This site on methylated-DNA–protein-cysteine methyltransferase, a DNA repair protein, asks a binder to handle several kinds of chemistry at once. Greasy helical surfaces lie beside acidic side chains, a few arginines and a glycine-rich loop that offers little except backbone. A partner has to cover the nonpolar parts without stranding the polar ones.

Target sequence: MEDLGSDVDNAEHDEEFFSDIVSCLERYSEGDMSALEDIELDLEGTPPFFRAAWDACRTIPPGETRSYRWLAAEAGSPQAMRAAGQAMARNRFSLIIPCHRVISSDGGLGGYGGGGLGVKARLLQMELDRATSEGVP

Starting design, a 66-residue minibinder: MKLKELMRIYIESEEGVQSFAEMAINLYLSEAKRRGLDAEESKEEVRQILIDMFKEVRKELEEEQQ

This is the structural model for those sequences.
Amino acid sequence: MEDLGSDVDNAEHDEEFFSDIVSCLERYSEGDMSALEDIELDLEGTPPFFRAAWDACRTIPPGETRSYRWLAAEAGSPQAMRAAGQAMARNRFSLIIPCHRVISSDGGLGGYGGGGLGVKARLLQMELDRATSEGVP
Amino acid sequence: MKLKELMRIYIESEEGVQSFAEMAINLYLSEAKRRGLDAEESKEEVRQILIDMFKEVRKELEEEQQ
Repeated sequence: MEDLGSDVDNAEHDEEFFSDIVSCLERYSEGDMSALEDIELDLEGTPPFFRAAWDACRTIPPGETRSYRWLAAEAGSPQAMRAAGQAMARNRFSLIIPCHRVISSDGGLGGYGGGGLGVKARLLQMELDRATSEGVP
Repeated sequence: MKLKELMRIYIESEEGVQSFAEMAINLYLSEAKRRGLDAEESKEEVRQILIDMFKEVRKELEEEQQ
């Protein structure tokens, strides 16, 4: 019983915090800009520049975008635009680290490893719609 | 079901569906590790739940086209 209880306890924990993650994603889709902010991530083993780029990326509000040039500068290496792009491409936590909000300086979408450019464009549109709906004068 | 609205953003391609599932599993594993739990064995169950949810979203979209 106790061995089976341990397995049951593990399963219940899995469902519990997966449900919490689902709740955060649902709140985000409803325009709750703080919902994904509260998610703490395991970033162990991340190279320092990638970590800095991801931290900077997390500061971009929903409904806004920043350039890869901006990202490189905020990460501490203004000349390292290609490395900033690599950090976005290797983002394992899309949405939480909102790499879809980082675009080319000329306004082009660049790439998106979180599902392709179609997904990137739709995420940006959803966030813009939510921002304008909630901020309506 | 509000998660299904978010999933509709991803559903138009295999890449989108897979990327959403990978992100969700990575979050699941990240949170488990932060809590000192080992969730590697259950991550495939989480993946299957997500796949089933995408099947439901696909069915709902087809019905809305009627």

All structures here are computer models, and the binding outcomes are predictions drawn from them rather than measurements. Each candidate makes two replacements in the binder and is compared with the best design so far, initially the starting design.

The first candidate is E15K/F20L. Binder Glu15 rests against target Gly115, while binder Phe20 has no steady partner. The predicted interface is much worse than the starting design's. The new lysine still meets Gly115 and the leucine finds nothing, but farther away binder Lys2 loses its salt bridge to target Glu30. The charge reversal or the smaller side chain may unsettle the binder; the local contacts do not say which.

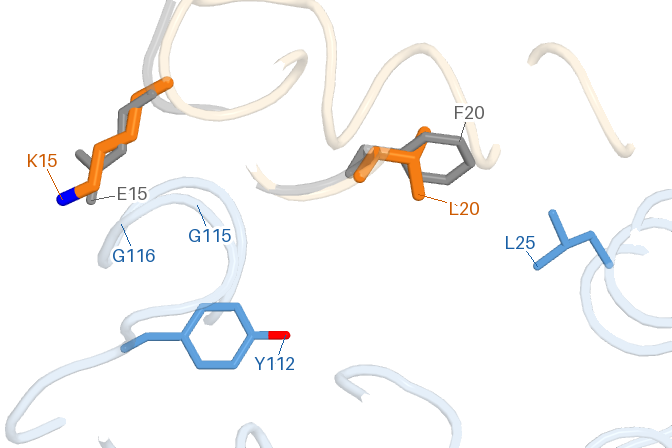
E15K/F20L near target Leu25, Tyr112, Gly115 and Gly116, with old side chains gray, new ones orange and target residues blue, as in all close-ups. In every panel, a dashed line is a polar contact in that particular model; the text counts only contacts that most of the models share.

L3Y/M23Q changes binder Leu3, which lies against target Val22, Leu25 and Glu26 and makes a backbone hydrogen bond to Glu26, and binder Met23, which touches target Ser94. The predicted effect is much weaker binding. The tyrosine loses Leu25 and the hydrogen bond, while the glutamine keeps Ser94. Both add polarity in largely greasy surroundings, a plausible cost.

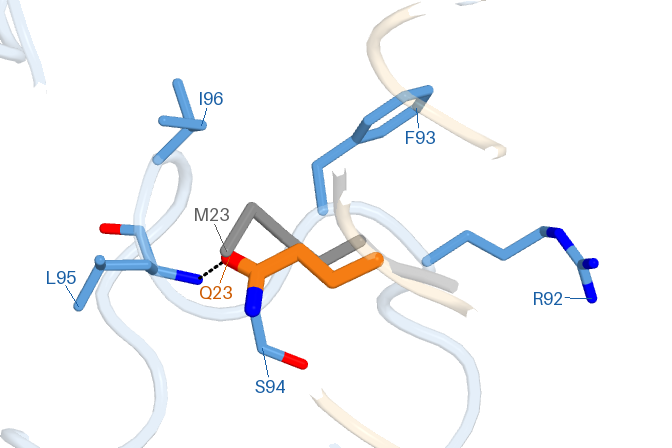
M23Q beside target Arg92, Phe93, Ser94, Leu95 and Ile96.

In E15N/S30N, binder Glu15 gives way along with Ser30, which touches target Phe93 and hydrogen-bonds to the backbone of target Asp42. The variant is predicted to bind about as well. Asn30 adds a bond to the backbone of target Glu40 and a contact with Leu41, while Asn15 only grazes Gly115. Either these changes offset each other or neither matters much.

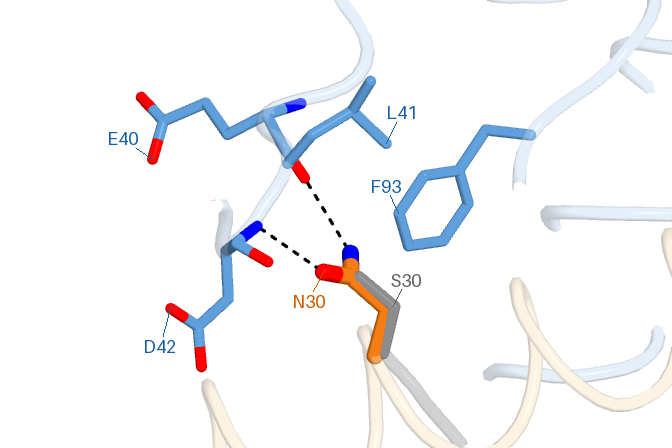
S30N with target Glu40, Leu41, Asp42 and Phe93.

L6F/E12Q replaces binder Leu6, seated on target Leu25, Tyr28 and Leu95, and binder Glu12, which forms a salt bridge with target Arg122. The modeled interface is about as good as that of the best design so far. The phenylalanine leaves Leu25 but reaches target Ser29, Leu123 and Met126, and the glutamine touches Arg122 without a charge pair. Wider nonpolar coverage may balance the lost bridge.

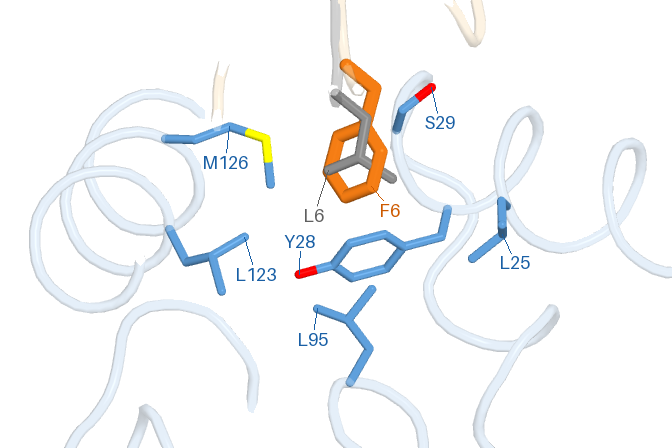
L6F among target Leu25, Tyr28, Ser29, Leu95, Leu123 and Met126.

I9R/E12R alters the same Glu12 and binder Ile9, which covers target Val119, Leu123 and Met126 and bonds through its backbone to Arg122. Binding is expected to become far weaker. The model finds no reliable arrangement, so new contacts cannot be read. Putting one positive charge on a hydrophobic patch and another beside Arg122 is a likely cause.

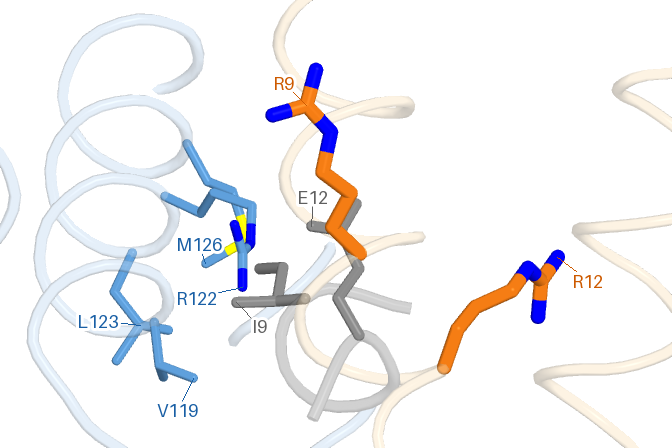
I9R/E12R laid onto the earlier design's pose, with target Val119, Arg122, Leu123 and Met126.

K2L/L3Q exchanges binder Lys2, which touches target Glu26 and pairs with Glu30, and binder Leu3 on the target's Val22/Leu25 patch. This variant is predicted to bind less well. Leu2 takes over that patch and the backbone bond to Glu26, leaving Gln3 at the fringe. The loop seems to shift to keep a leucine there, and the bridge to Glu30 is gone.

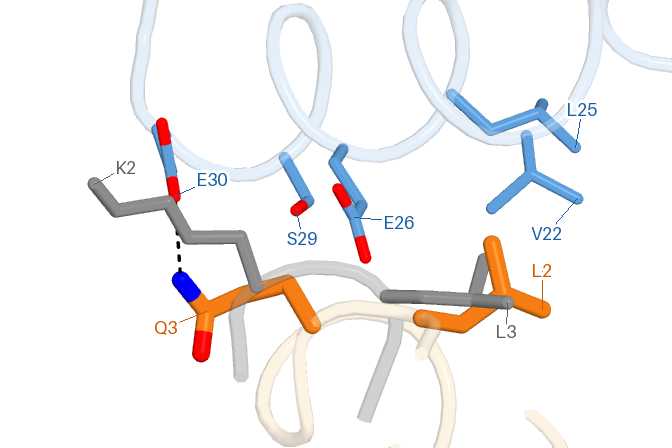
K2L/L3Q with the old binder laid onto the new pose, near target Val22, Leu25, Glu26, Ser29 and Glu30.

M23F/Y28E changes binder Met23, next to target Ser94, and binder Tyr28, which hydrogen-bonds to target Asp14 and leans on Phe17 and Phe18. The computed interface is worse. Phe23 spreads over target Leu25 and Phe93 through Ile96, but Glu28 keeps only Phe17. Trading an aromatic ring for an acid near Asp14 probably costs more than the phenylalanine supplies.

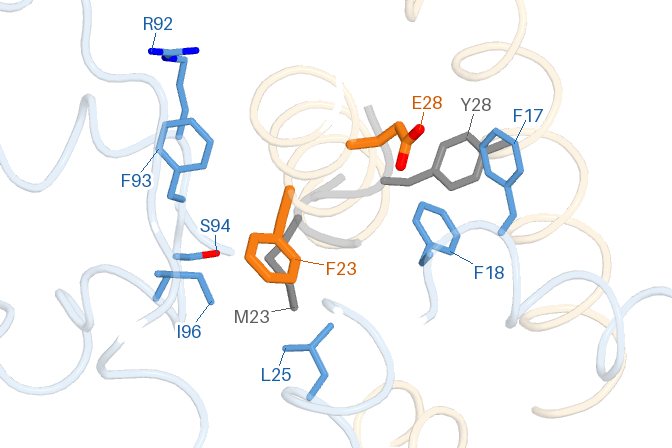
M23F/Y28E with target Phe17, Phe18, Leu25, Arg92, Phe93, Ser94 and Ile96.

M23Y/L50F pairs a replacement of the same Met23 with one of binder Leu50, which has no lasting target contact. The predicted effect is a large weakening of binding. Tyr23 touches target Leu25 and Phe93 through Leu95 and bonds to the Ser94 backbone, and Phe50 reaches target Phe18. However, binder Leu27 comes off Phe93, so the added bulk may displace existing packing.

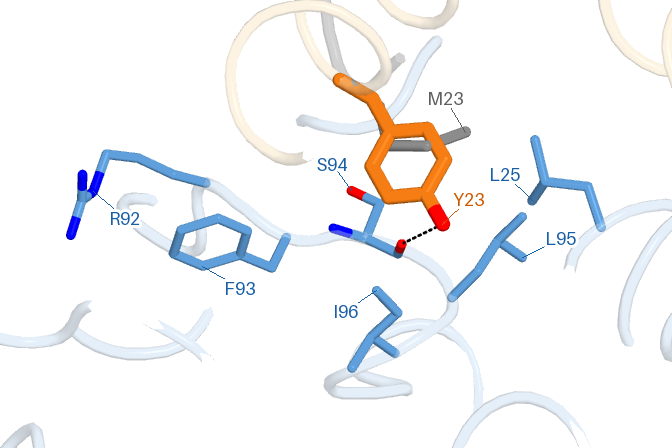
M23Y beside target Leu25, Arg92, Phe93, Ser94, Leu95 and Ile96.

In N26D/L61I, the outgoing binder residues are Asn26, which touches target Phe93 and bonds to the Arg92 backbone, and Leu61, which makes no steady contact. The variant is predicted to bind about equally well. Asp26 swaps the backbone bond for a salt bridge with Arg92, apparently an even trade, and Ile61 stays off the target.

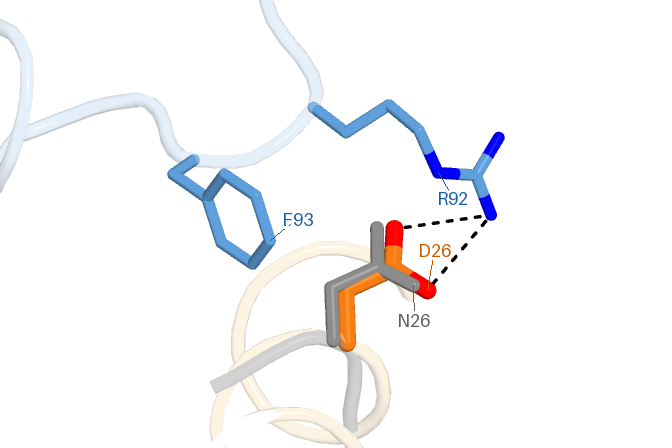
N26D with target Arg92 and Phe93.

R35K/I49D replaces binder Arg35, which lies on target Phe17 and pairs with Asp20, and binder Ile49, which just brushes target Phe18. The predicted interface is better, and this candidate becomes the best design so far. Lys35 gives up the salt bridge but stays on Phe17 and bonds to its backbone, while Asp49 has no steady partner. Binder Leu27 gains Phe18, although binder Leu3 and Leu6 lose contacts. The helix may sit better on the aromatic patch, but the contacts leave the gain largely unexplained.

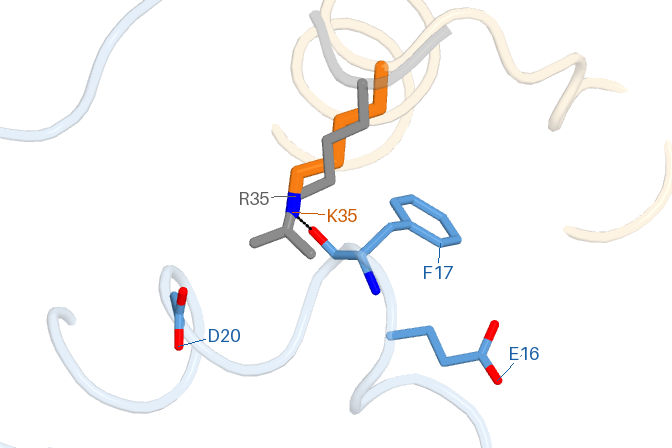
R35K near target Glu16, Phe17 and Asp20.

L3I/L6W changes binder Leu3, now on target Leu25 and Glu26, and binder Leu6, now on target Tyr28 and Leu95 with a backbone bond to Ser29. The modeled result is far weaker binding. The isoleucine touches only target Val22 and the tryptophan only Leu25. Both remain hydrophobic, which suggests that shape matters here too.

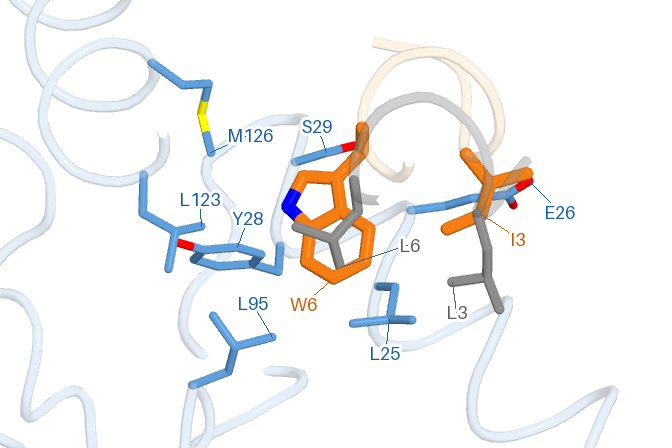
L3I/L6W with target Leu25, Glu26, Tyr28, Ser29, Leu95, Leu123 and Met126.

I9Y/G16Q alters binder Ile9, against target Arg122, Leu123 and Met126, and binder Gly16, which skims target Gly115 and Val119. The variant is predicted to bind much worse. No dependable complex emerges. Both replacements add bulk where the chains approach each other, so crowding is a reasonable guess.

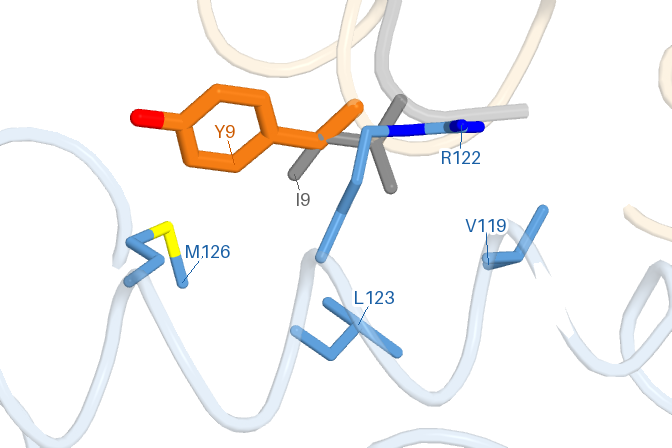
I9Y beside target Val119, Arg122, Leu123 and Met126.

K2R/E5K replaces binder Lys2, which touches target Glu26 and makes a backbone bond to Ser29, and binder Glu5, which grazes Ser29. The modeled interface improves, making this the best design so far. Arg2 lies on target Val22, Lys5 hovers near Ser29 and Glu30, and binder Leu3 and Leu6 regain Val22 and Leu25, respectively. More positive charge may suit this acidic helix, though no new salt bridge appears.

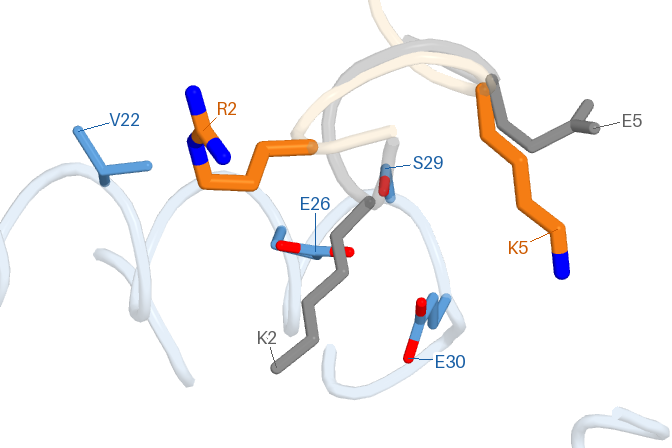
K2R/E5K with target Val22, Glu26, Ser29 and Glu30.

L6Q/E31Q changes binder Leu6, nestled among target Leu25, Tyr28, Ser29 and Leu95, and binder Glu31, which lies along target Phe17 and Ile21. The predicted effect is that binding gets much weaker. The model cannot place the binder with confidence. An amide in the greasy seat of Leu6 is the likelier problem, although E31Q may contribute.

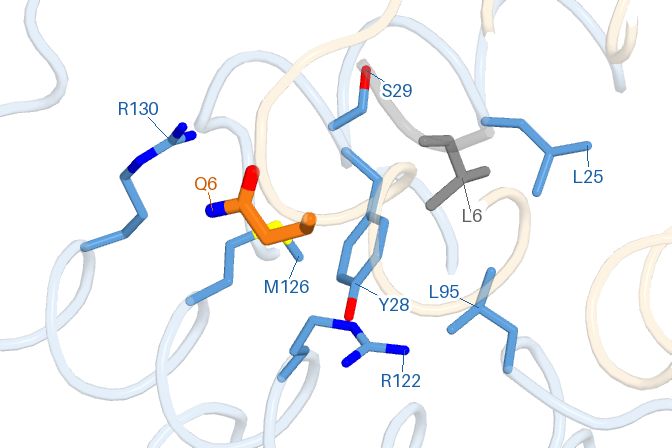
L6Q laid onto the earlier design's pose, with target Leu25, Tyr28, Ser29, Leu95, Arg122, Met126 and Arg130.

In A24L/V46Y, binder Ala24 hardly reaches target Phe18, and binder Val46 by now has no steady contact. The variant is predicted to bind better and becomes the best design so far. Both new side chains press on Phe18, and Tyr46 also meets target Asp14. Together they probably fill spare room around the ring.

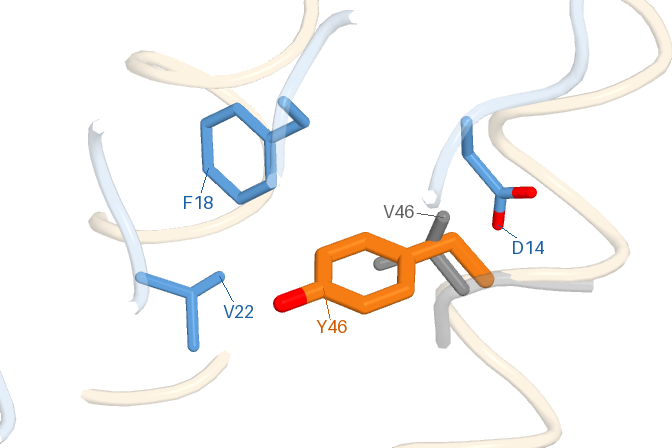
V46Y with target Asp14, Phe18 and Val22.

M23F/L24M replaces binder Met23, now on target Phe93, Ser94 and Leu95, and the new Leu24 on target Phe18. The computed interface is about level with that of the best design so far. Both positions keep their partners and add target Leu25, and Phe23 also reaches Ile96. The area may already be adequately filled. This also supports the idea that Y28E was the liability in M23F/Y28E.

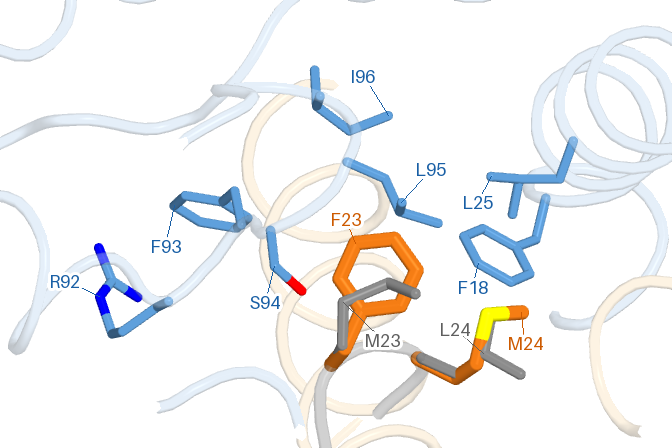
M23F/L24M among target Phe18, Leu25, Arg92, Phe93, Ser94, Leu95 and Ile96.

Y10L/Y46F changes two binder tyrosines: Tyr10 on target Val119, and Tyr46 on target Asp14 and Phe18. Binding is predicted to weaken sharply. The binder shifts, with Leu10 moving to target Leu95 and Leu123, Phe46 keeping only Phe18, and binder Ile9 losing its bond to Arg122. The large ring at position 10 may set how the first helix sits, though the hydroxyl lost at 46 could also matter.

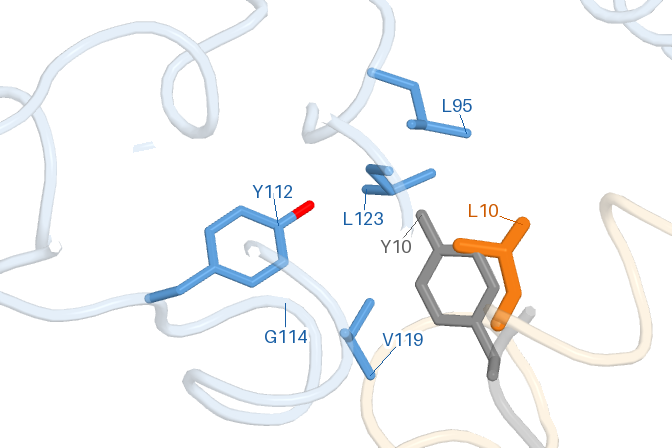
Y10L with target Leu95, Tyr112, Gly114, Val119 and Leu123.

L3F/E45H alters binder Leu3, again on target Val22, Leu25 and Glu26 with its backbone bond, and binder Glu45, which has no steady partner. The variant is expected to bind worse. The phenylalanine loses Val22 and the bond, binder Leu6 comes off Leu25, and His45 makes no lasting contact. The ring seems to fit this patch less well than leucine.

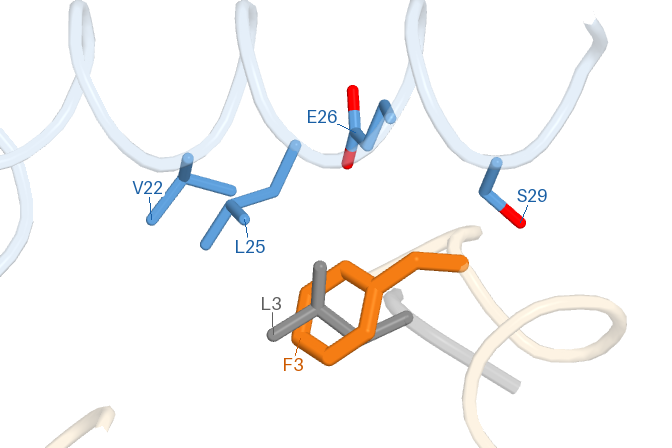
L3F beside target Val22, Leu25, Glu26 and Ser29.

Y10V/D38Q replaces binder Tyr10, on target Val119, and binder Asp38, a loop residue without a steady contact. The predicted interface is far worse. Val10 only skims Val119 and Leu123, Gln38 grazes target Asn10, and the bond from binder Ile9 to Arg122 disappears again. Two losses with smaller residues at position 10 suggest that the tyrosine supports this part of the interface.

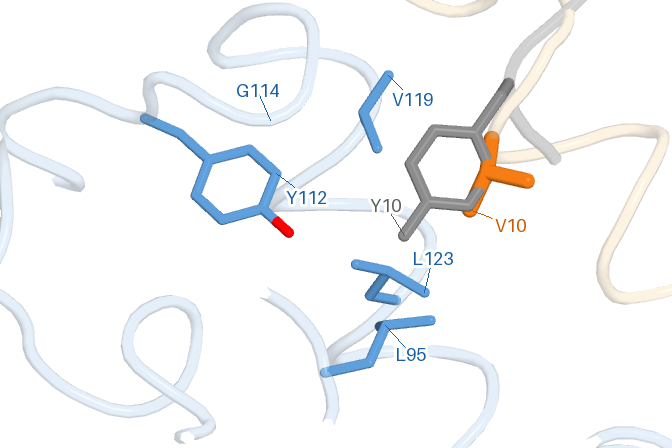
Y10V with target Leu95, Tyr112, Gly114, Val119 and Leu123.

The best design overall carries R35K/I49D, K2R/E5K and A24L/V46Y. Its modeled complex is confident, and it is predicted to bind far better than the starting design.

Final design: MRLKKLMRIYIESEEGVQSFAEMLINLYLSEAKRKGLDAEESKEEYRQDLIDMFKEVRKELEEEQQ

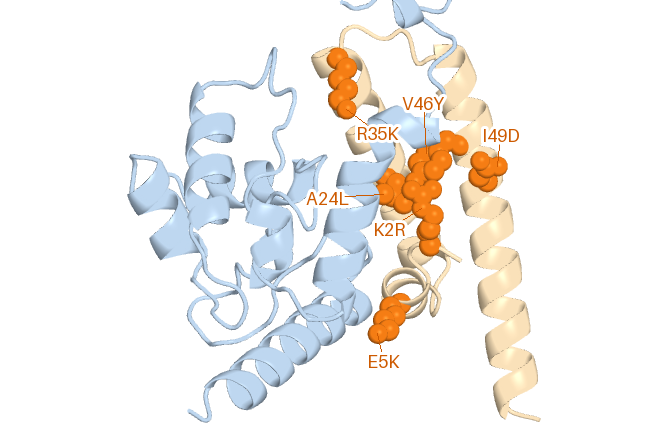
The whole final complex, with the target pale blue, the binder pale orange and side chains that differ from the start as orange spheres.

The predictions favor well-fitted hydrophobic side chains, with the caution that every replacement is judged as half of a pair. Near the binder's N-terminus they favor Leu3 on target Val22 and Leu25, leucine or possibly phenylalanine at 6 on target Tyr28 and Leu95, Ile9 on target Leu123 and Met126, and Tyr10 on target Val119. Basic residues at binder positions 2 and 5 appear to suit the acidic helix alongside.

Farther along the binder, they favor methionine or phenylalanine at 23 against target Phe93 through Leu95, and Leu24, Tyr28 and Tyr46 around target Phe18, with Leu27, never varied, touching both patches. Polar partners belong at the rim, where binder positions 26 and 30 tolerate similar polar residues and binder Lys33 and Arg34 pair with target Asp42, Glu44 and Glu40.

The models disfavor candidates that replace binder Leu3, shrink Tyr10, put glutamine or tryptophan at 6, arginine or tyrosine at 9, glutamine or tyrosine at 23, or an acid at 28. Extra contacts and salt bridges do not by themselves raise predicted binding, particularly when existing packing is disturbed.